# Nanobody substitutions against the Fur-regulated basic protein FbpA

The target was the Fur-regulated basic protein FbpA from Bacillales.

Target sequence: MGILYESVIQQKRNILIKRLAELKISKAQSGKSIHECDYEELKYELVLASFREIDSEAAENIWY

Starting nanobody, numbered sequentially along the chain: QVQLVETGGGLVQAGGSLRLSCAASGNVFSIDIAGWYRQAPGKQRELVAAIMDSGRTFYADSVQGRFTISRDNAKNAVYLQMNSLTPEDTAVYFCNALIFNVSYDADLYNYWGQGTQVTVSS

Every structure and binding outcome described here was computed, not measured.

## 1. Methionine 52 to tyrosine

Changing methionine 52 to tyrosine in the binder's CDR2 was predicted to weaken binding. Met52 had rested against the target's Glu40 and Lys43. The tyrosine reached Lys43, Tyr44 and Val47 and hydrogen-bonded to the target backbone, and the binder's Leu98 picked up the target's Trp63. However, the binder's Ser54 lost its hydrogen bond to Glu40, so the ring may have fitted at its neighbor's expense. The starting design remained the reference.

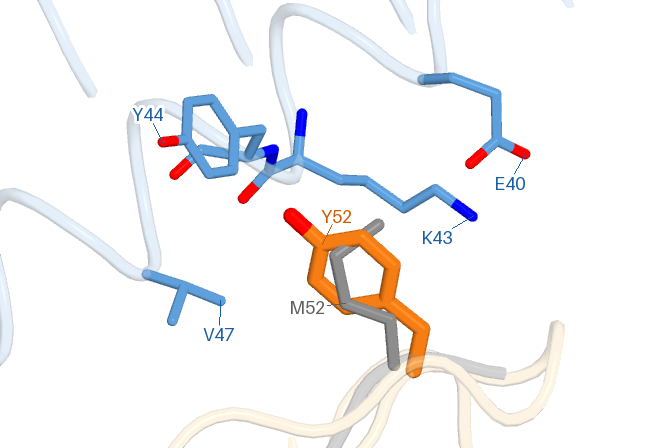
Methionine 52 to tyrosine, with the old side chain in gray, the new one in orange and target residues Glu40, Lys43, Tyr44 and Val47 in blue. The close-ups each come from a single predicted structure, whose polar contacts are dashed; some don't hold up in repeat predictions, and the text doesn't count them.

## 2. Alanine 50 to serine

For alanine 50 to serine, also in CDR2, predicted affinity was essentially unaltered. The alanine methyl had sat against the target's Val47, whereas serine only grazed Val47 and Phe51. The binder's Met52 and Ser54 also let go of the target's Glu40. A hydroxyl apparently had little to offer this nonpolar patch, and alanine stayed.

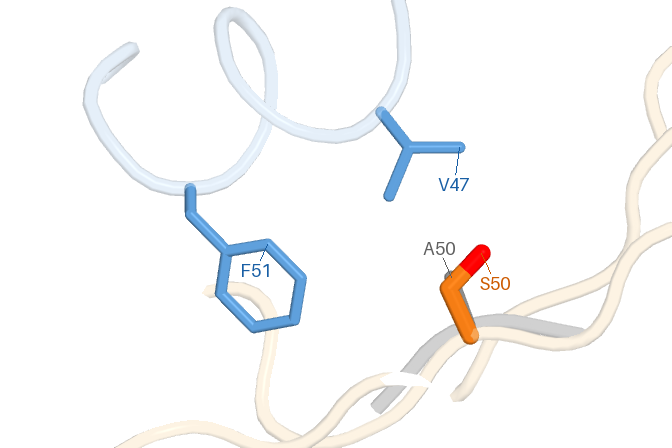
Alanine 50 to serine, beside target Val47 and Phe51.

## 3. Isoleucine 33 to glycine

With isoleucine 33 to glycine in CDR1, predicted affinity fell sharply. Ile33 had lain across the target's Lys43 and Val47, and the variant could not be placed reliably on the target. Removing the side chain probably took away essential hydrophobic packing and may also have loosened the loop. The substitution was dropped.

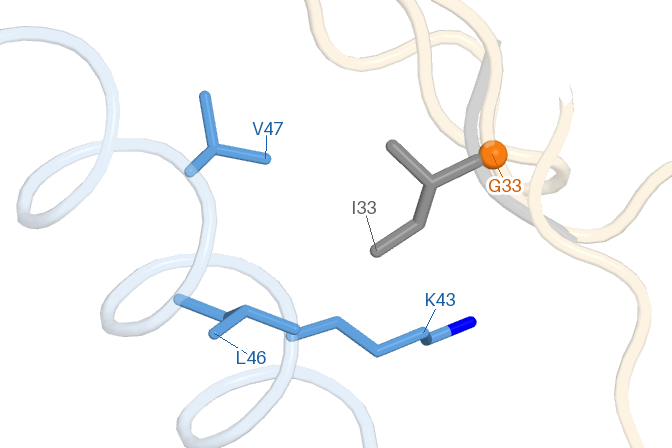
Isoleucine 33 to glycine, overlaid on the reference pose with target Lys43, Leu46 and Val47.

## 4. Methionine 52 to isoleucine

Introducing methionine 52 to isoleucine improved predicted binding, and this variant became the reference. Where methionine had leaned on the target's Glu40 and Lys43, isoleucine made only light contact with those residues and Val47, and the binder's Trp112 left the target's Trp63. These contacts did not explain the gain. A compact, branched side chain may simply have been easier to seat against the helix than a long, flexible one.

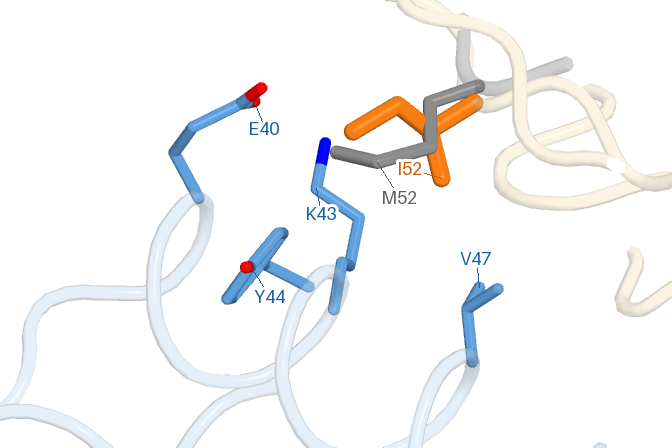
Methionine 52 to isoleucine, with target Glu40, Lys43, Tyr44 and Val47.

## 5. Aspartate 53 to glutamate

For aspartate 53 to glutamate in CDR2, predicted affinity was compromised. Asp53 had formed a salt bridge with the target's Lys43 while sitting near the similarly charged Glu40. Glutamate kept the bridge and escaped that neighbor, and the binder's Leu108 gained the target's Leu16, so the contacts gave no reason for the decline. The longer side chain was perhaps costlier to hold in place. Aspartate was retained.

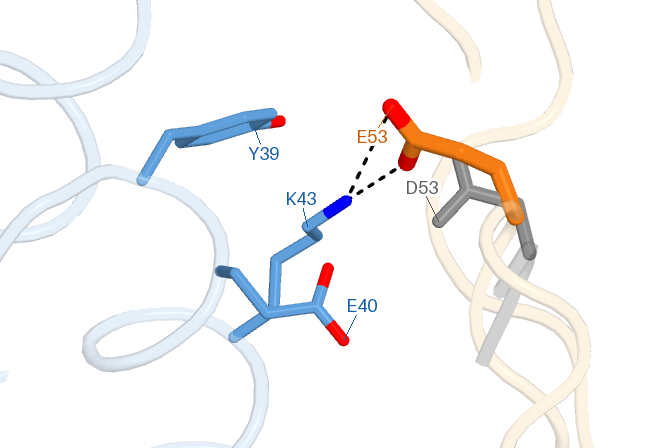
Aspartate 53 to glutamate, with target Tyr39, Glu40 and Lys43.

## 6. Aspartate 32 to asparagine

With aspartate 32 to asparagine in CDR1, predicted affinity stayed about where it was. Asp32 had made a salt bridge to the target's Lys12 and a hydrogen bond to Tyr39, while the neutral amide merely brushed both. The pose shifted: the binder's Phe100 traded the target's Val8 for Ile15, Leu16 and Tyr39, and other CDR3 contacts with Gln11 and Lys12 lapsed. The new packing may have offset the lost charge pair. The reference was unchanged.

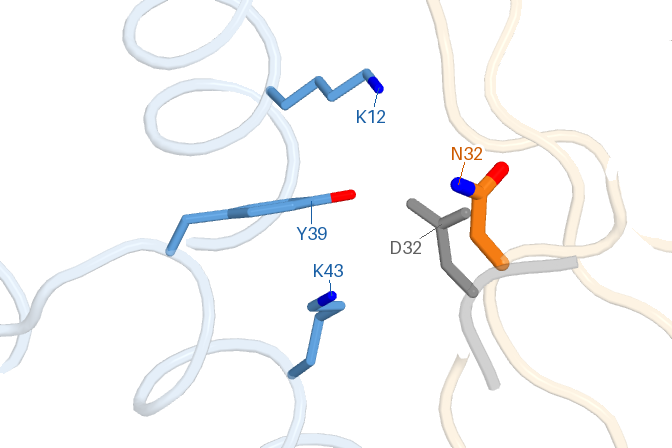
Aspartate 32 to asparagine, with target Lys12, Tyr39 and Lys43.

## 7. Phenylalanine 100 to serine

When phenylalanine 100 to serine was introduced into CDR3, modelled binding improved. The ring had lain against the target's Val8 and Lys12, and serine instead hydrogen-bonded to Lys12. The binder's Ala106 settled against the target's Val8 and Gln11, though it lost its backbone hydrogen bond to Gln11. The binder's Asp32 and Leu108 also gave up some packing. A small polar residue seemed to suit the lysine better, and this variant became the reference.

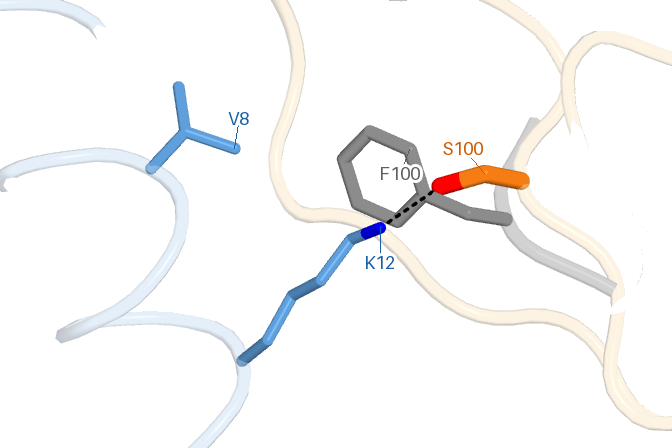
Phenylalanine 100 to serine, beside target Val8 and Lys12.

## 8. Isoleucine 52 to arginine

For isoleucine 52 to arginine, predicted affinity was severely compromised. In the current reference, Ile52 nestled against the target's Lys43 and Val47, but the variant yielded no trustworthy binding mode. Although the target's Glu40 lay nearby, a long cationic side chain was probably a poor match for a site formed by a lysine and a valine. Isoleucine stayed.

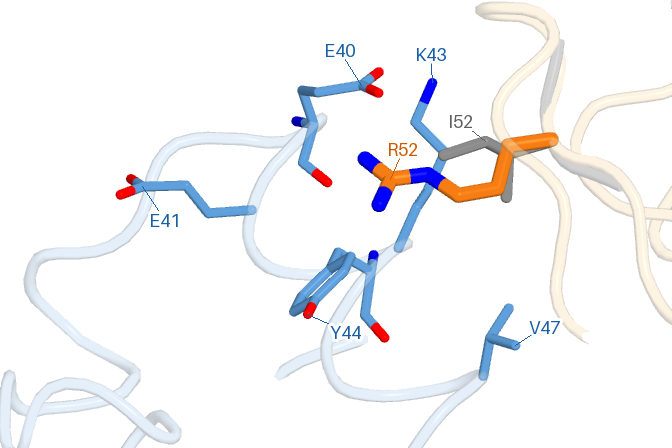
Isoleucine 52 to arginine, overlaid on the reference pose with target Glu40, Glu41, Lys43, Tyr44 and Val47.

## 9. Aspartate 105 to alanine

With aspartate 105 to alanine in CDR3, computed affinity hardly moved. The aspartate had only skimmed the target's Val8, and alanine was similarly distant from Val8 and Lys12. The carboxylate had no partner on the target, which probably explained why removing it mattered so little. The substitution was not kept.

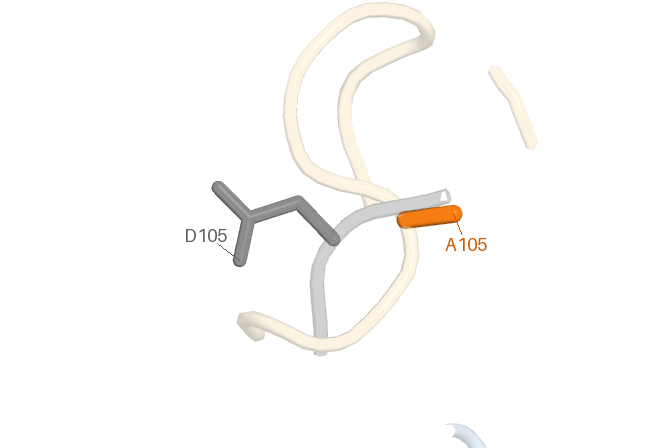
Aspartate 105 to alanine, with no target residue near enough to be drawn.

## 10. Isoleucine 52 to asparagine

Changing isoleucine 52 to asparagine was predicted to weaken binding greatly. Isoleucine's packing against the target's Lys43 and Val47 gave way to a complex that could not be modelled with confidence. Asparagine is roughly similar in size but polar, which suggested that this position needed a hydrophobic surface as well as the right bulk. The reference stood.

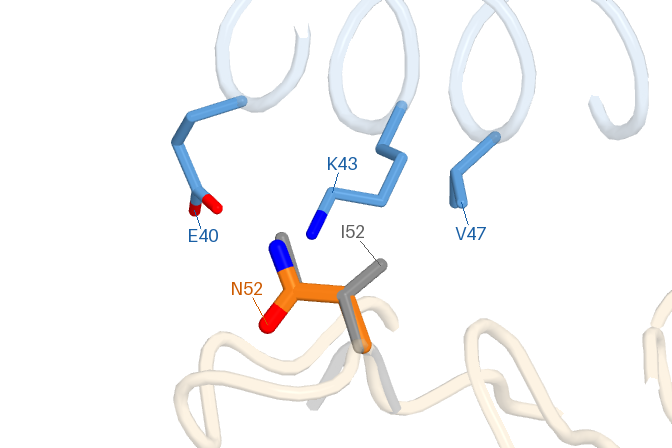
Asparagine in place of isoleucine 52, overlaid on the reference pose with target Glu40, Lys43 and Val47.

## 11. Tyrosine 104 to valine

For tyrosine 104 to valine in CDR3, predicted affinity was much the same. Tyr104 had made glancing contact with the target's Val8, and valine rested against Leu4 instead. That hydrophobic contact near the target's N-terminus was apparently too peripheral to count for much, and tyrosine was retained.

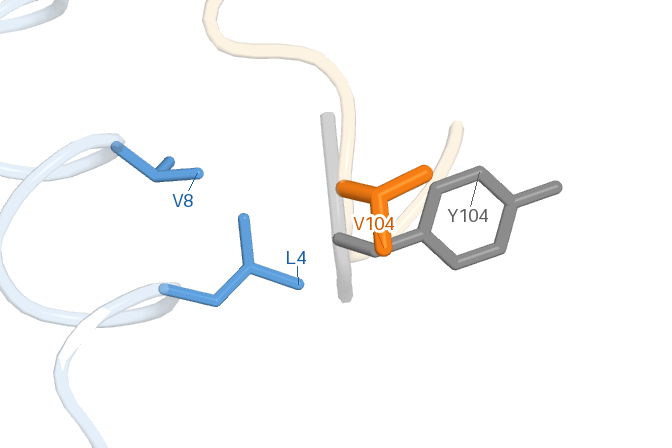
Tyrosine 104 to valine, with target Leu4 and Val8.

## 12. Arginine 56 to lysine

With arginine 56 to lysine in CDR2, predicted affinity held roughly steady. Both side chains lay against the target's Tyr44, and both offered a positive charge on a long aliphatic stem. The guanidinium group itself therefore seemed unnecessary. The reference kept arginine.

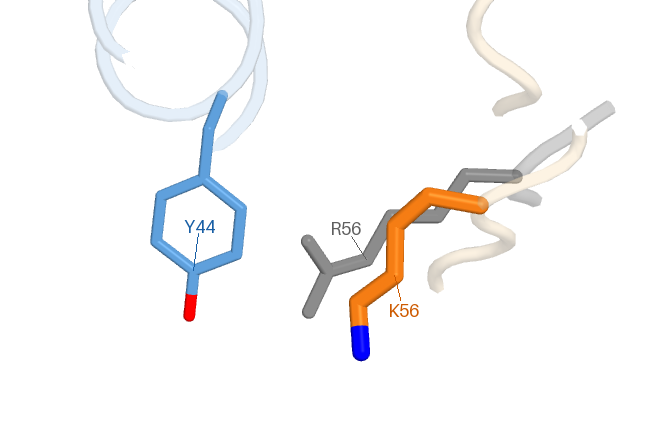
Arginine 56 to lysine, beside target Tyr44.

## 13. Alanine 106 to glycine

Introducing alanine 106 to glycine into CDR3 strengthened predicted binding. Alanine had rested against the target's Val8 and Gln11. Glycine gave up that packing but made a backbone hydrogen bond to Gln11, and the binder's Asp107 gained a hydrogen bond to the same residue. Losing the methyl probably let the loop turn its polar groups toward the glutamine. This variant became the reference.

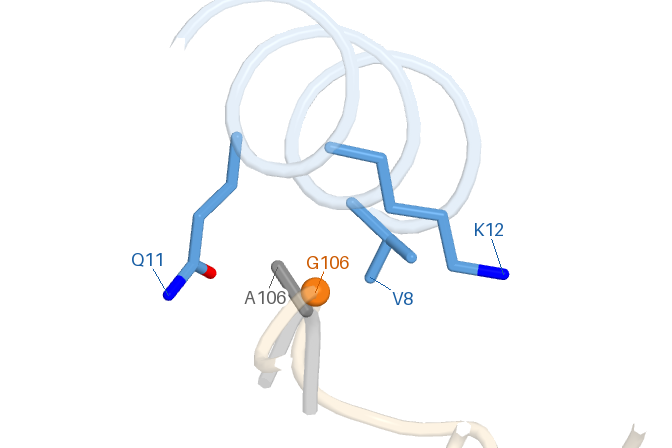
Alanine 106 to glycine, with target Val8, Gln11 and Lys12.

## 14. Asparagine 110 to leucine

For asparagine 110 to leucine in CDR3, predicted affinity was effectively unaltered. Asn110 had touched the target's Trp63 and Tyr64, whereas leucine found no consistent partner despite the aromatic rings nearby. This contact with the target's C-terminal loop thus appeared dispensable. The substitution was not carried forward.

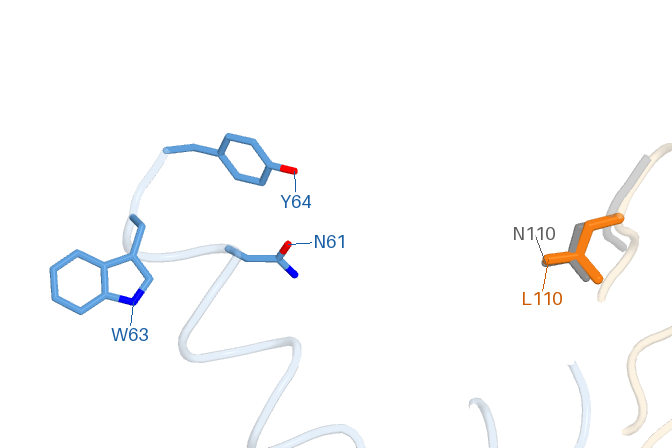
Asparagine 110 to leucine, with target Asn61, Trp63 and Tyr64.

## 15. Serine 103 to threonine

With serine 103 to threonine in CDR3, modelled affinity stayed about level. Either residue only brushed the target's Val8, so the added methyl apparently had little to engage. The binder's Leu98 lost contact with the target's Trp63 without evident cost. Serine stayed.

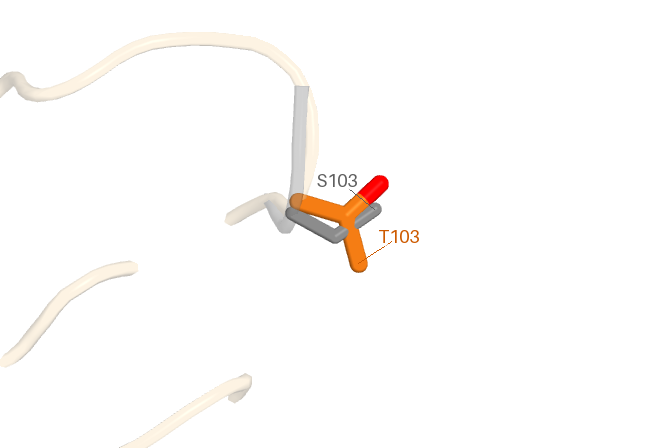
Serine 103 to threonine, with no target residue within drawing range.

## 16. Asparagine 110 to tyrosine

Changing asparagine 110 to tyrosine left predicted binding about the same. Of asparagine's partners on the target, tyrosine kept Trp63 but not Tyr64, and the binder's Leu98 again drew away from Trp63. With an amide, an aliphatic chain and a ring all performing alike, position 110 looked permissive. The reference was unchanged.

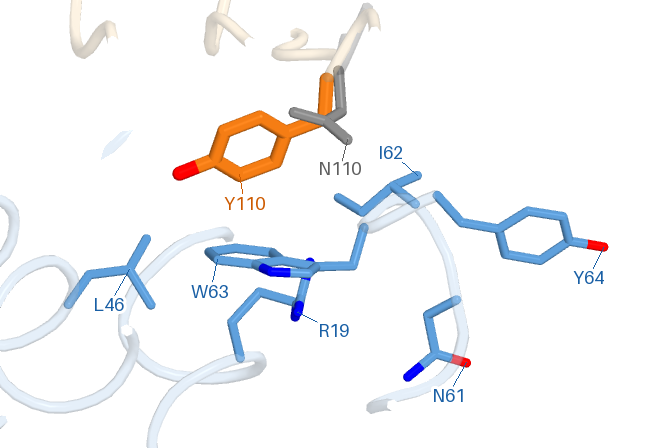
Asparagine 110 to tyrosine, with target Arg19, Leu46, Asn61, Ile62, Trp63 and Tyr64.

## 17. Leucine 98 to tyrosine

For leucine 98 to tyrosine in CDR3, predicted affinity was little changed. Leucine had lain against the target's Trp63, while tyrosine hydrogen-bonded to Arg19 and met Leu46. The binder's Leu108 also gained the target's Ile15. In exchange, the binder's Ile33, Ile52 and Phe58 lost contact with the target's Val47, Tyr44 and Leu48, respectively. Gains and losses seemingly cancelled, and leucine was retained.

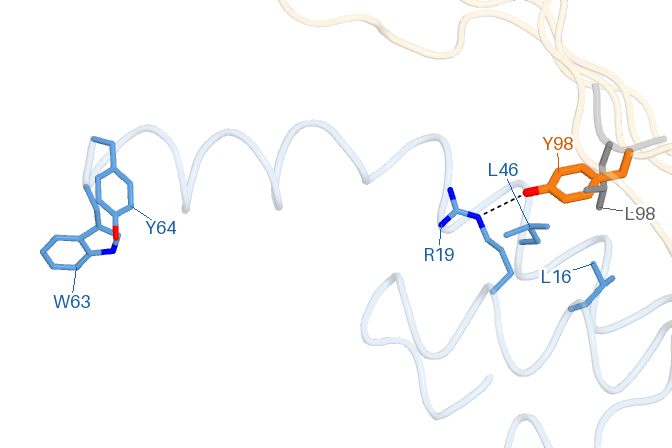
Leucine 98 to tyrosine, with target Leu16, Arg19, Leu46, Trp63 and Tyr64.

## 18. Isoleucine 52 to tryptophan

With isoleucine 52 to tryptophan, predicted affinity fell steeply. The indole met the same target residues as isoleucine: Lys43, Tyr44 and Val47. Elsewhere, the binder's Leu47, Phe58 and Leu98 lost the target's Ser50, Val47 and Trp63, respectively, although Leu108 gained a backbone hydrogen bond to Arg19. As with tyrosine at position 52, a bulky ring seemed to disturb the surrounding interface. Isoleucine stayed.

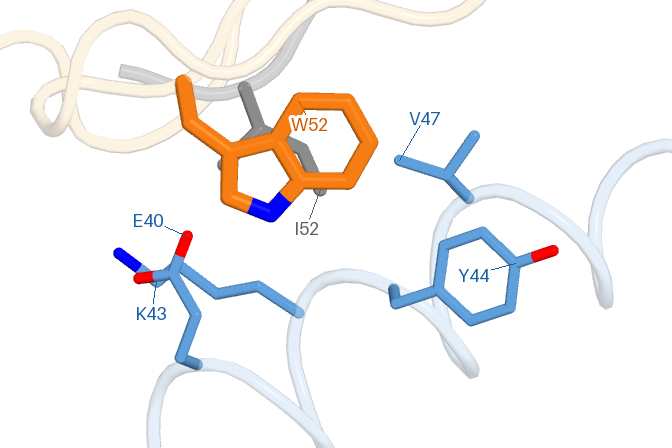
Isoleucine 52 to tryptophan, with target Glu40, Lys43, Tyr44 and Val47.

## 19. Arginine 56 to isoleucine

When arginine 56 to isoleucine was introduced, predicted binding stayed about the same. Isoleucine took over arginine's contact with the target's Tyr44, and the binder's Leu108 gained the target's Ile15. Together with the lysine variant, this suggested that covering the ring did not require a positive charge. The reference kept arginine.

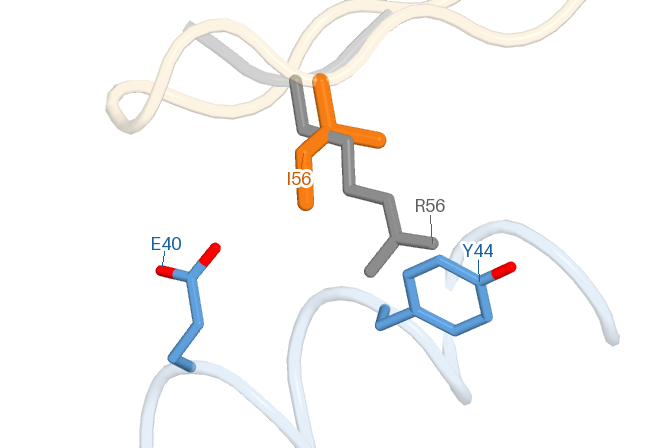
Arginine 56 to isoleucine, with target Glu40 and Tyr44.

## The final design

The best design combined methionine 52 to isoleucine, phenylalanine 100 to serine and alanine 106 to glycine. It was predicted to bind far better than the starting nanobody, and its interface was modelled with confidence.

Final sequence: QVQLVETGGGLVQAGGSLRLSCAASGNVFSIDIAGWYRQAPGKQRELVAAIIDSGRTFYADSVQGRFTISRDNAKNAVYLQMNSLTPEDTAVYFCNALISNVSYDGDLYNYWGQGTQVTVSS

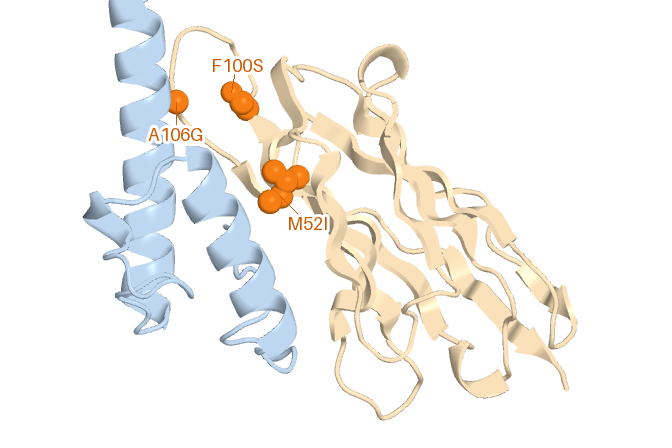
The final complex, with the target in pale blue, the binder in pale orange and the side chains that differ from the start as orange spheres.

## What the predictions favored

The predictions favored hydrophobic packing along the target helix bearing Lys43, Tyr44, Val47 and Phe51. The binder's Ile33 and Ile52 appeared central: position 33 could not spare its side chain, and position 52 did best with a compact, branched aliphatic residue. The binder's Ala50 and the untested Leu47, Phe58 and Ala60 completed this surface. Beside it, the short Asp53 was preferred to glutamate as a partner for the target's Lys43.

Facing the target's Val8, Gln11 and Lys12, the models favored small CDR3 residues, with serine at 100 and glycine at 106, the latter accompanied by hydrogen bonds to Gln11. The binder's Asp32 paired with Lys12, though asparagine was tolerated. Binder positions 56, 98, 103 to 105 and 110 accepted the substitutions tried without a clear gain. The changes to avoid, according to the predictions, were glycine at 33, glutamate at 53, and aromatic, charged or polar residues at 52.